Nanobody design against a DUF4352 domain-containing protein

The target was a DUF4352 domain-containing protein from Actinomycetota.

Target sequence: MADGYSGPVRILDTNGILLTVGTVDLTPEEGGSWGGKLRVFDNTGVAGKALRVGLVIPDGPTVTAQLDPHSVDGEFAISEVFGVGPAPF

Starting nanobody, numbered sequentially along the chain: QVQLVESGGGLVQPGGSLRLSCAASGSSISDYNMGWYRQAPGEQRESVASMSPVGNTKYADSVKGRFTISRDNAKNTVALQMNSLKPEDTAVYYCHAATFSGWGEIEYWGQGTQVTVSS

A model of the two together, with the target as the first chain:
């Protein structure tokens, strides 16, 4: 069953340079879109920023997403994930 | 599994310096968020310094300009250089390593090393 992806991810900038690591909870949405939440440590270049990134799924594809800041939970920053193009699941 | 062992703590006079070291084993720290935390008696453990896998750093306001975190991925070590020490820096200092697994977090802590700043 294709329920999305929850697990570790590497986050790249638009030039393919590693920004950080994190964890995502991604699900399919109506109309073929996909998205969810990203959790990173608050000391990263991703925390609290709206930006476009590559998400590297372990043993899977690299996909593009737009990140928007959502909230802070202790030492973690949570971003909303808006998928670009086909879902990686 | 990652095991973390701190060293370098001790007694020092105000204004002095100490260098804490954390040796990691069991796995490479290169993809881990590494940090130092401290806890004084009766207080909550607080973050002192942290460094992302790509070298971004964050410091507690109370230590900025005095403490410096560094890592050596080849030696699998993390250090905290502590200068201009104050009595308020007295605490047990813990090495911390964290990464993600699924939606959750995998983290490892050292046993801690005592730093005492007193005349």
């Amino acid at each position: 069953m294709a329920d999305g992806y929850s697990g570790p991810v590497r986050i790249l900038d638009t030039n393919g340079i590693l920004l950080t690591v994190g964890t995502v909870d991604l699900t399919p949405e109506e109309g073929g879109s996909w998205g969810g939440k990203l959790r990173v440590f608050d000391n990263t270049g991703v925390a609290g920023k709206a930006l476009r990134v590559g998400l590297v799924i372990p043993d899977g594809p690299t996909v593009t997403a737009q990140l928007d800041p959502h909230s802070v939970d202790g030492e973690f920053a949570i971003s909303e994930v808006f998928g670009v193009g086909p879902a990686p699941f | 599994q990652v095991q973390l062992v701190e060293s370098g703590g001790g007694l020092v006079q105000p204004g002095g310096s100490l260098r804490l070291s954390c040796a990691a084993s069991g796995s490479s720290i290169s993809d881990y968020n590494m940090g130092w935390y401290r806890q004084a008696p009766g207080e909550q453990r607080e973050s002192v310094a942290s460094m992302s896998p790509v070298g971004n750093t964050k410091y507690a306001d109370s230590v900025k300009g005095r403490f410096t975190i560094s890592r050596d991925n080849a030696k699998n070590t993390v250090a905290l250089q502590m200068n201009s020490l104050k009595p308020e820096d007295t605490a047990v200092y813990y090495c911390h390593a964290a990464t993600f697994s699924g939606w959750g977090e995998i983290e490892y802590w050292g046993q801690g090393t005592q730093v005492t700043v007193s005349s």

All structures and binding effects described here were computed, and none was measured.

Mutant 1. The nanobody received glycine in place of Ser50 in CDR2 and valine in place of Phe100 in CDR3. Neither old residue had known partners, because the starting design could not be placed reliably on the target. The pair was predicted to be deleterious, and the start remained the best design so far. The mutant's placement was also uncertain, so contacts could neither explain the loss nor assign it to one edit.

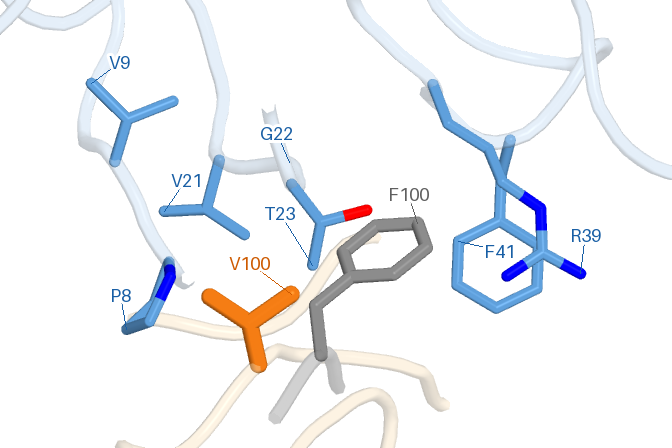
Valine in place of Phe100 near the target's Val21, Gly22, Thr23 and Phe41, with the old side chain gray, the new one orange and target residues blue. These views use one predicted model apiece and draw its polar contacts as dashes; the text counts only contacts that most of the models share.

Mutant 2. The only edit was lysine in place of Ser50, again starting without a dependable set of contacts. This mutant was predicted to bind better and became the best design so far. It settled into a defined position, with Lys50 forming salt bridges to the target's Asp42 and Glu75 and lying against Asn43. A long, positive side chain reaching two acidic loop residues probably supplied an anchor that serine could not.

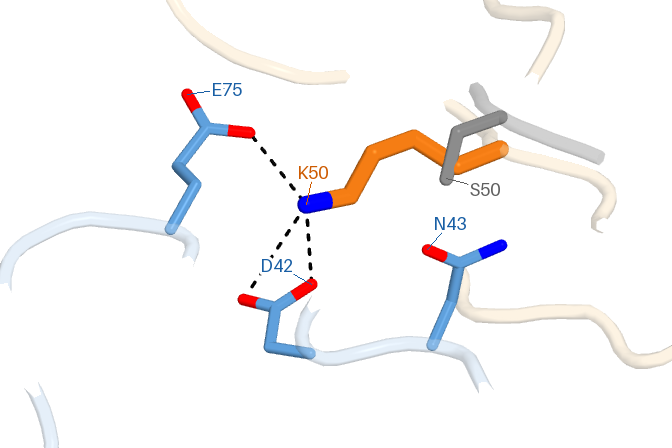
Lysine in place of Ser50, with the target's Asp42, Asn43 and Glu75.

Mutant 3. CDR3 took glutamine in place of Glu105, which had rested against the target's Phe76. The edit was predicted to be about neutral and was not kept. Gln105 made the same contact, suggesting that the charge mattered little there. Nearby, the binder's Gly102 gained a backbone hydrogen bond to the target's Thr23, while its Trp103 left the target's Ser6.

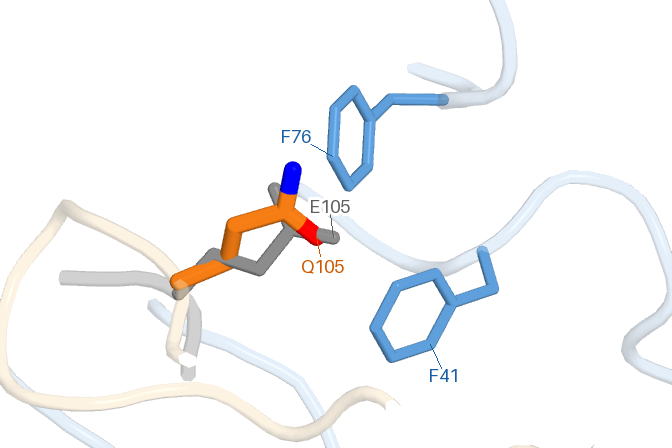
Glutamine in place of Glu105, with the target's Phe41 and Phe76.

Mutant 4. Lysine went in place of Ser52, a CDR2 residue that only grazed the target's Asn43 and Thr44. The result was expected to be a much weaker binder and was set aside. No reliable binding position remained. The serine's light contact may have concealed a tight space, with too little room for lysine beside the target's loop.

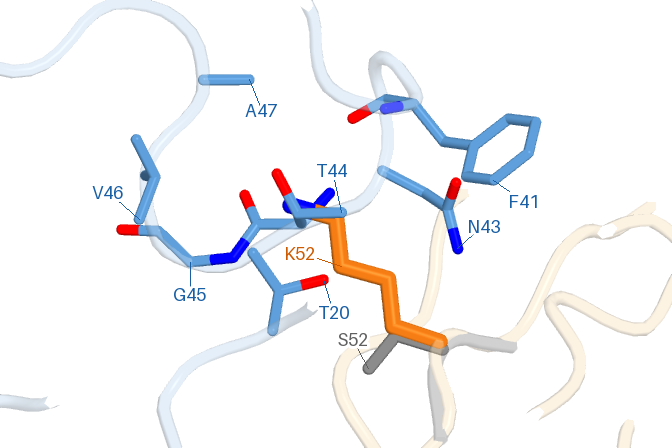
Lysine in place of Ser52, overlaid on the earlier design's pose beside the target's Asn43, Thr44 and Gly45.

Mutant 5. Two CDR2 edits came together: isoleucine in place of Met51 and aspartate in place of Asn56. Met51 had brushed the target's Asn43. Asn56 had made a backbone hydrogen bond to Asn43, leaned on Thr44 and hydrogen-bonded to the backbone of Gly45. The combination was predicted to be beneficial, and both edits joined Lys50 in the best design so far. The new residues kept the same contacts, while the binder's Gly102 gained a backbone hydrogen bond to the target's Thr23 and its Trp103 moved from Ser6 to Thr23. Aspartate may have accepted the bond from Gly45 more strongly, or isoleucine may have steadied CDR2, but neither was tested alone.

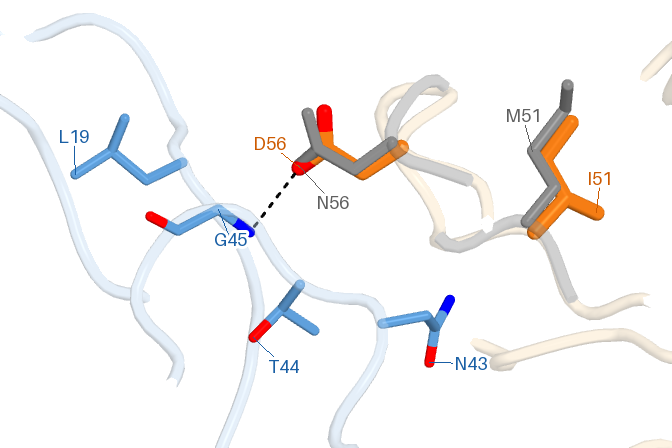
Isoleucine in place of Met51 and aspartate in place of Asn56, with the target's Asn43, Thr44 and Gly45.

Mutant 6. In CDR1, alanine was put in place of Asp31, which had formed a salt bridge with the target's Arg10. The mutant was predicted to bind worse and was dropped. Ala31 made only faint contact with the target's Val21, and the binder's Gly102 and Trp103 lost their hold on Thr23, with Trp103 also leaving Val24. Removing the negative partner of Arg10 was the likeliest cause.

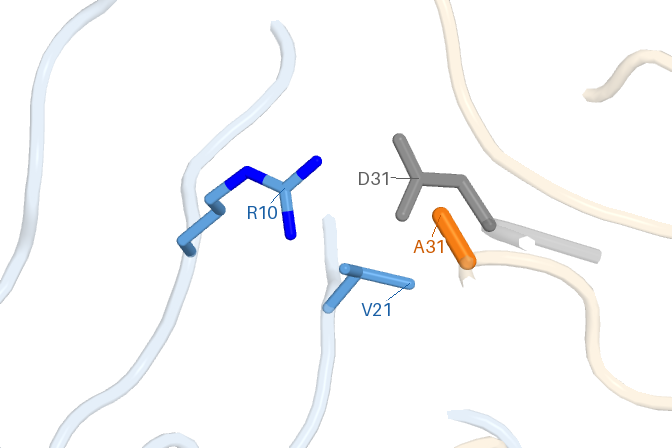
Alanine in place of Asp31, with the target's Arg10 and Val21.

Mutant 7. This mutant carried leucine in place of Phe100, whose ring had lain across the target's Gly22, Thr23, Arg39, Val40, Phe41 and Phe76. The edit was predicted to be strongly deleterious, so phenylalanine stayed. Leu100 still reached all of these except Val40, and the binder's Trp103 lost contact with Thr23. Hydrophobicity alone was apparently not enough. Glycine, having no side chain, leaves an open patch on a strand, and a flat ring probably covered Gly22 and met the neighboring aromatics better than a branched chain did.

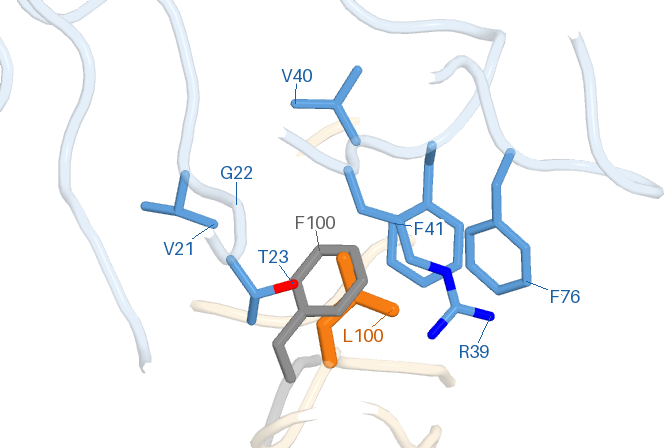
Leucine in place of Phe100, with the target's Gly22, Thr23, Arg39, Val40, Phe41 and Phe76.

Mutant 8. Asparagine in place of Thr99 was combined with leucine in place of Phe100. In CDR3, Thr99 had just reached the target's Phe41, while Phe100 covered the patch from Gly22 to the two phenylalanines. Predicted binding was much worse, and neither edit was retained. The nanobody could no longer be positioned with confidence. Leucine alone had been very costly but had preserved a defined complex, so Asn99 may have unsettled the loop further.

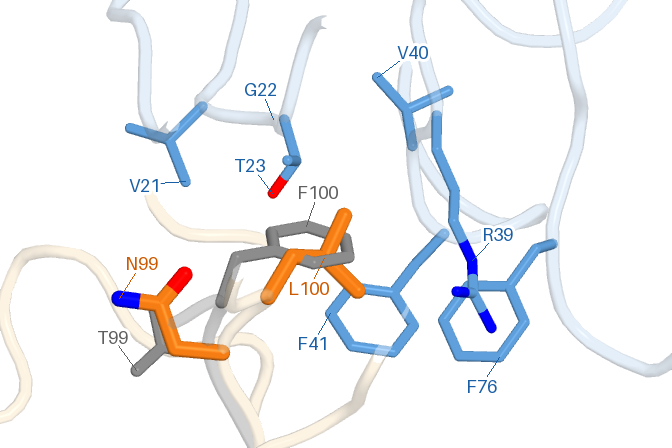
Asparagine in place of Thr99 and leucine in place of Phe100, with the target's Gly22, Thr23, Phe41 and Phe76.

Mutant 9. The edits were isoleucine in place of Asn33 in CDR1 and leucine in place of Pro53 in CDR2. Asn33 had sat against the target's Phe41 and hydrogen-bonded to Asn43, whereas Pro53 skimmed Thr20 and Val21. The double mutant was expected to be a far weaker binder and was discarded. Its placement became uncertain. Losing the hydrogen bond or losing proline's restraint on the loop could have been responsible, and this mutant could not separate them.

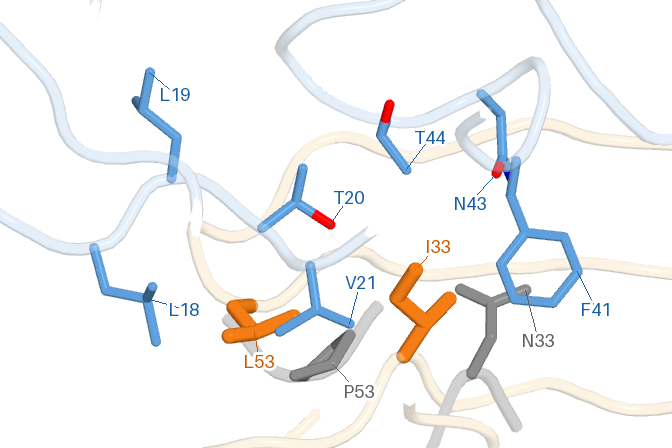
Isoleucine in place of Asn33 and leucine in place of Pro53, with the target's Thr20, Val21, Phe41 and Asn43.

Mutant 10. Serine returned in place of Lys50, which had bridged the target's Asp42 and Glu75 and contacted Asn43. The reversal was predicted to be deleterious, and lysine was kept. Ser50 hydrogen-bonded to Asn43 but lacked both salt bridges. The binder's framework residue Tyr37 also lost contact with the target's Glu75, and its Asp56 lost the backbone bond to Asn43. As in mutant 2, the acidic pair appeared to favor a positive partner with a long reach.

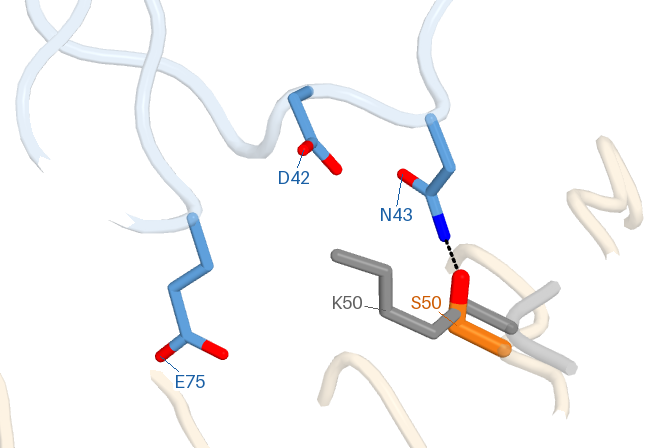
Serine in place of Lys50, with the target's Asp42, Asn43 and Glu75.

Mutant 11. Asparagine was tried in place of Ser52, at its light contact with the target's Asn43 and Thr44. The mutant was predicted to bind much worse and was not carried forward. Asn52 gained a hydrogen bond to the backbone of Asn43, and the binder's Pro53 settled against the target's Val21. However, the binder's Lys50 and Asp56 each lost an interaction with Asn43. Together with the lysine result, this suggested that a larger residue at 52 displaced its neighbors, at a cost the new bond did not repay.

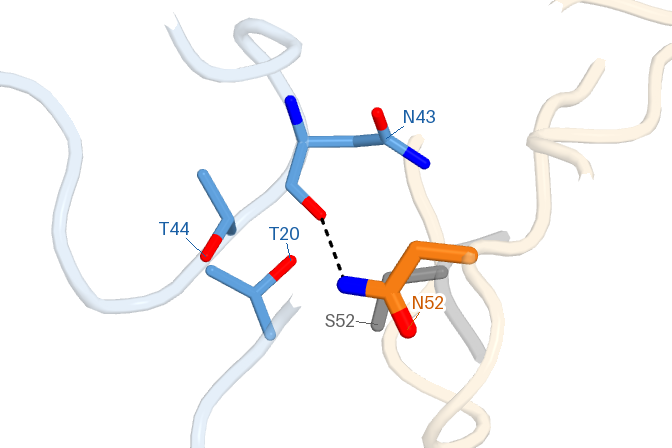
Asparagine in place of Ser52, with the target's Thr20, Asn43 and Thr44.

Mutant 12. Isoleucine in place of Asn33 was tested alone, at the position touching the target's Phe41 and hydrogen-bonding to Asn43. It was predicted to be strongly deleterious and was rejected. The model again lacked a trustworthy binding position, so this edit could account for the loss in mutant 9 without help from Leu53. Isoleucine's side chain cannot hydrogen-bond, and its branched shape may also have fitted poorly.

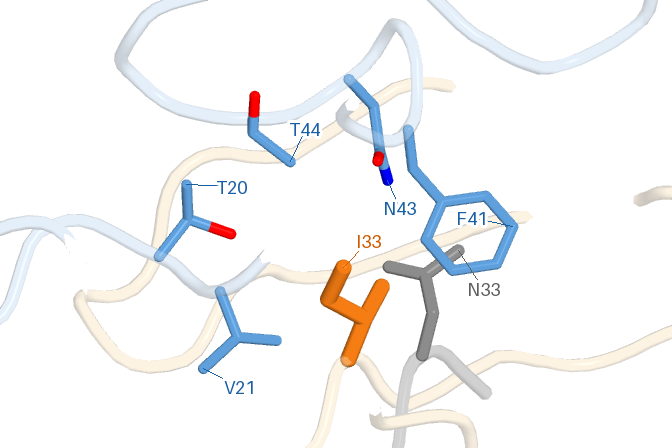
Isoleucine in place of Asn33, with the target's Phe41, Asn43 and Thr44.

Mutant 13. CDR3 received isoleucine in place of Phe100 and valine in place of Glu105. Both old residues had contacted the target's Phe76, with Phe100 also spanning Gly22, Thr23 and Arg39 through Phe41. A much weaker binder was expected from this pair, leaving the best design so far unchanged. Val105 still met Phe76, Ile100 kept every partner but Arg39, and the binder's Trp103 came away from the target's Thr23 and Val24. Loss of the ring was a plausible cause, given mutant 7, although valine's share remained unknown.

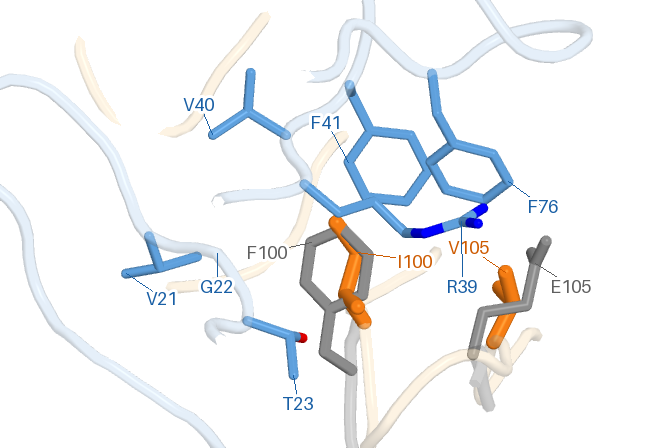
Isoleucine in place of Phe100 and valine in place of Glu105, with the target's Gly22, Thr23, Phe41 and Phe76.

Mutant 14. The edit was glutamine in place of Lys58, a CDR2 residue that had lain along the target's Asp42 and Asn43 and formed a salt bridge with Asp42. This design was predicted to bind worse, and Lys58 stayed. Gln58 retained only the Asn43 contact. The binder's Tyr37 left the target's Glu75, its Asp56 lost the backbone bond to Asn43, and its Trp103 shifted from Thr23 to Ser6. A second positive charge at Asp42 had probably helped to seat the whole interface.

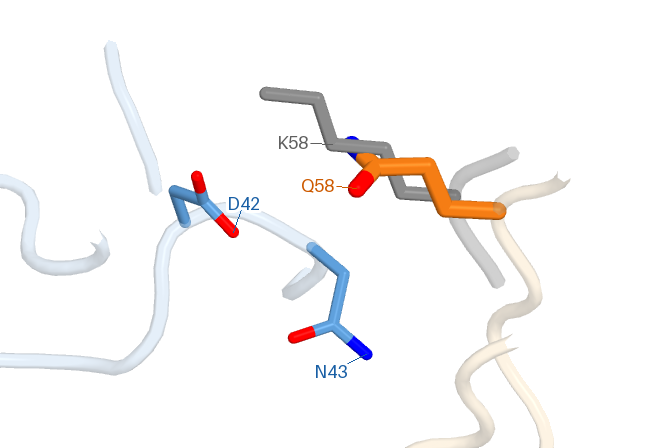
Glutamine in place of Lys58, with the target's Asp42 and Asn43.

Mutant 15. Tryptophan went in place of Asn33, which had been nestled against the target's Phe41 and bonded to Asn43. The edit was predicted to be highly deleterious and was abandoned. No dependable complex emerged. Although an aromatic neighbor can suit tryptophan, its large ring was probably unable to fit here or reproduce asparagine's hydrogen bond.

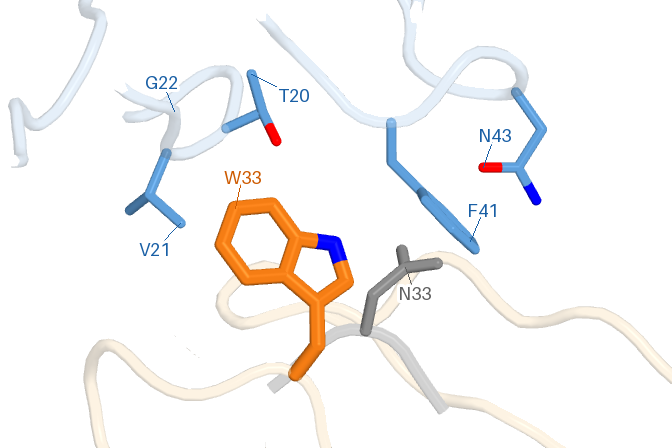
Tryptophan in place of Asn33, with the target's Val21, Phe41 and Asn43.

Mutant 16. Aspartate in place of Asn33 put a charged group of similar shape at the same contact with the target's Phe41 and Asn43. The mutant was expected to be a much weaker binder, so asparagine remained. Asp33 kept both interactions, but the binder's Tyr37 lost contact with the target's Glu75 and its Asp56 lost the backbone bond to Asn43. Burying a negative charge near the target's acidic loop may have been costly. All three replacements suggested a need for a small, polar, uncharged residue.

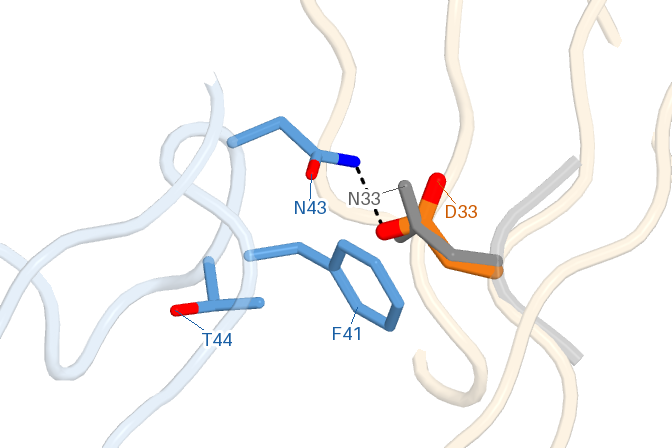
Aspartate in place of Asn33, with the target's Phe41, Asn43 and Thr44.

Mutant 17. CDR3 took arginine in place of Gly102, whose backbone had hydrogen-bonded to the target's Thr23. The edit was predicted to be strongly beneficial, and this mutant became the best design so far. Arg102 only grazed the target's Pro8, and the Thr23 bond disappeared. The binder's Phe100 also lost contact with Val40, and its Trp103 with Thr23 and Val24. These contacts did not explain the gain. Replacing glycine may have stiffened the loop, or the positive charge may have suited a target that is acidic overall.

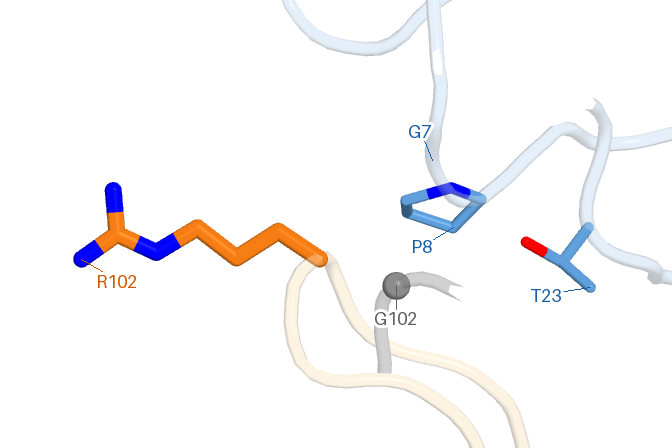
Arginine in place of Gly102, with the target's Gly7, Pro8 and Thr23.

Mutant 18. The nanobody received serine in place of both Lys58 and Phe100. Lys58 had paired with the target's Asp42 and touched Asn43, while Phe100 now lay over Val21, Gly22, Thr23, Phe41 and Phe76. The mutant was predicted to bind far worse and was not kept. Its position on the target became unreliable. Removing a salt bridge and the aromatic anchor together probably weakened two parts of the interface, though their shares could not be separated.

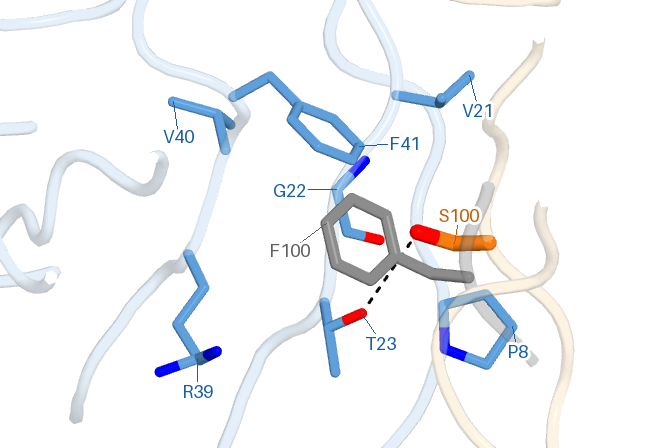
Serine in place of Phe100, with the target's Val21, Gly22, Thr23 and Phe41.

The best design overall was mutant 17, which differed from the start by Lys50, Ile51, Asp56 and Arg102. It had a confidently modeled interface and was predicted to bind far better than the starting nanobody.

Final sequence: QVQLVESGGGLVQPGGSLRLSCAASGSSISDYNMGWYRQAPGEQRESVAKISPVGDTKYADSVKGRFTISRDNAKNTVALQMNSLKPEDTAVYYCHAATFSRWGEIEYWGQGTQVTVSS

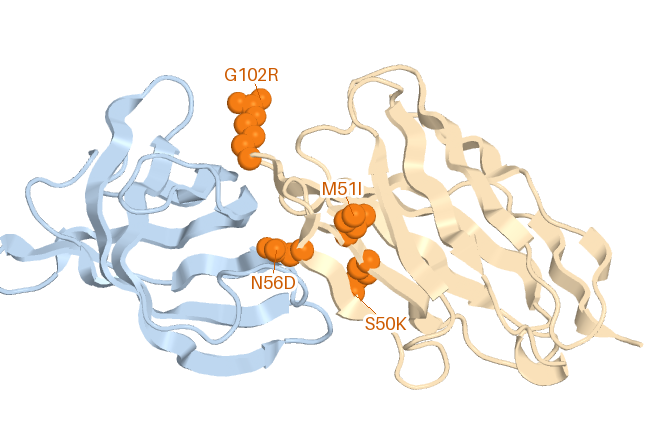
The whole final complex, with the target pale blue, the binder pale orange and the side chains that differ from the start shown as orange spheres.

The predictions favored a binder that combined an aromatic anchor with well-placed charges. Phenylalanine at binder position 100 suited the target's strand surface around Gly22, Phe41 and Phe76. Lysines at 50 and 58 served the target's Asp42, with Lys50 also reaching Glu75, and aspartate at 31 paired with the target's Arg10. Around the target's Asn43, the preference was for a neutral amide at binder position 33 and a small serine at 52. Ile51 and Asp56 were favored as a pair, and Arg102 was strongly favored for reasons that remained unclear. Position 105 accepted glutamate or glutamine. The binder's Tyr37, Val54 and Ala98 contacted the target's Glu75, Leu18 and Leu19, and Phe41, respectively, but were never varied.

The predictions argued against replacing the ring at 100 with an aliphatic side chain, enlarging residue 52, putting a hydrophobic, bulky or acidic residue at 33, or removing the charges at 31, 50 and 58.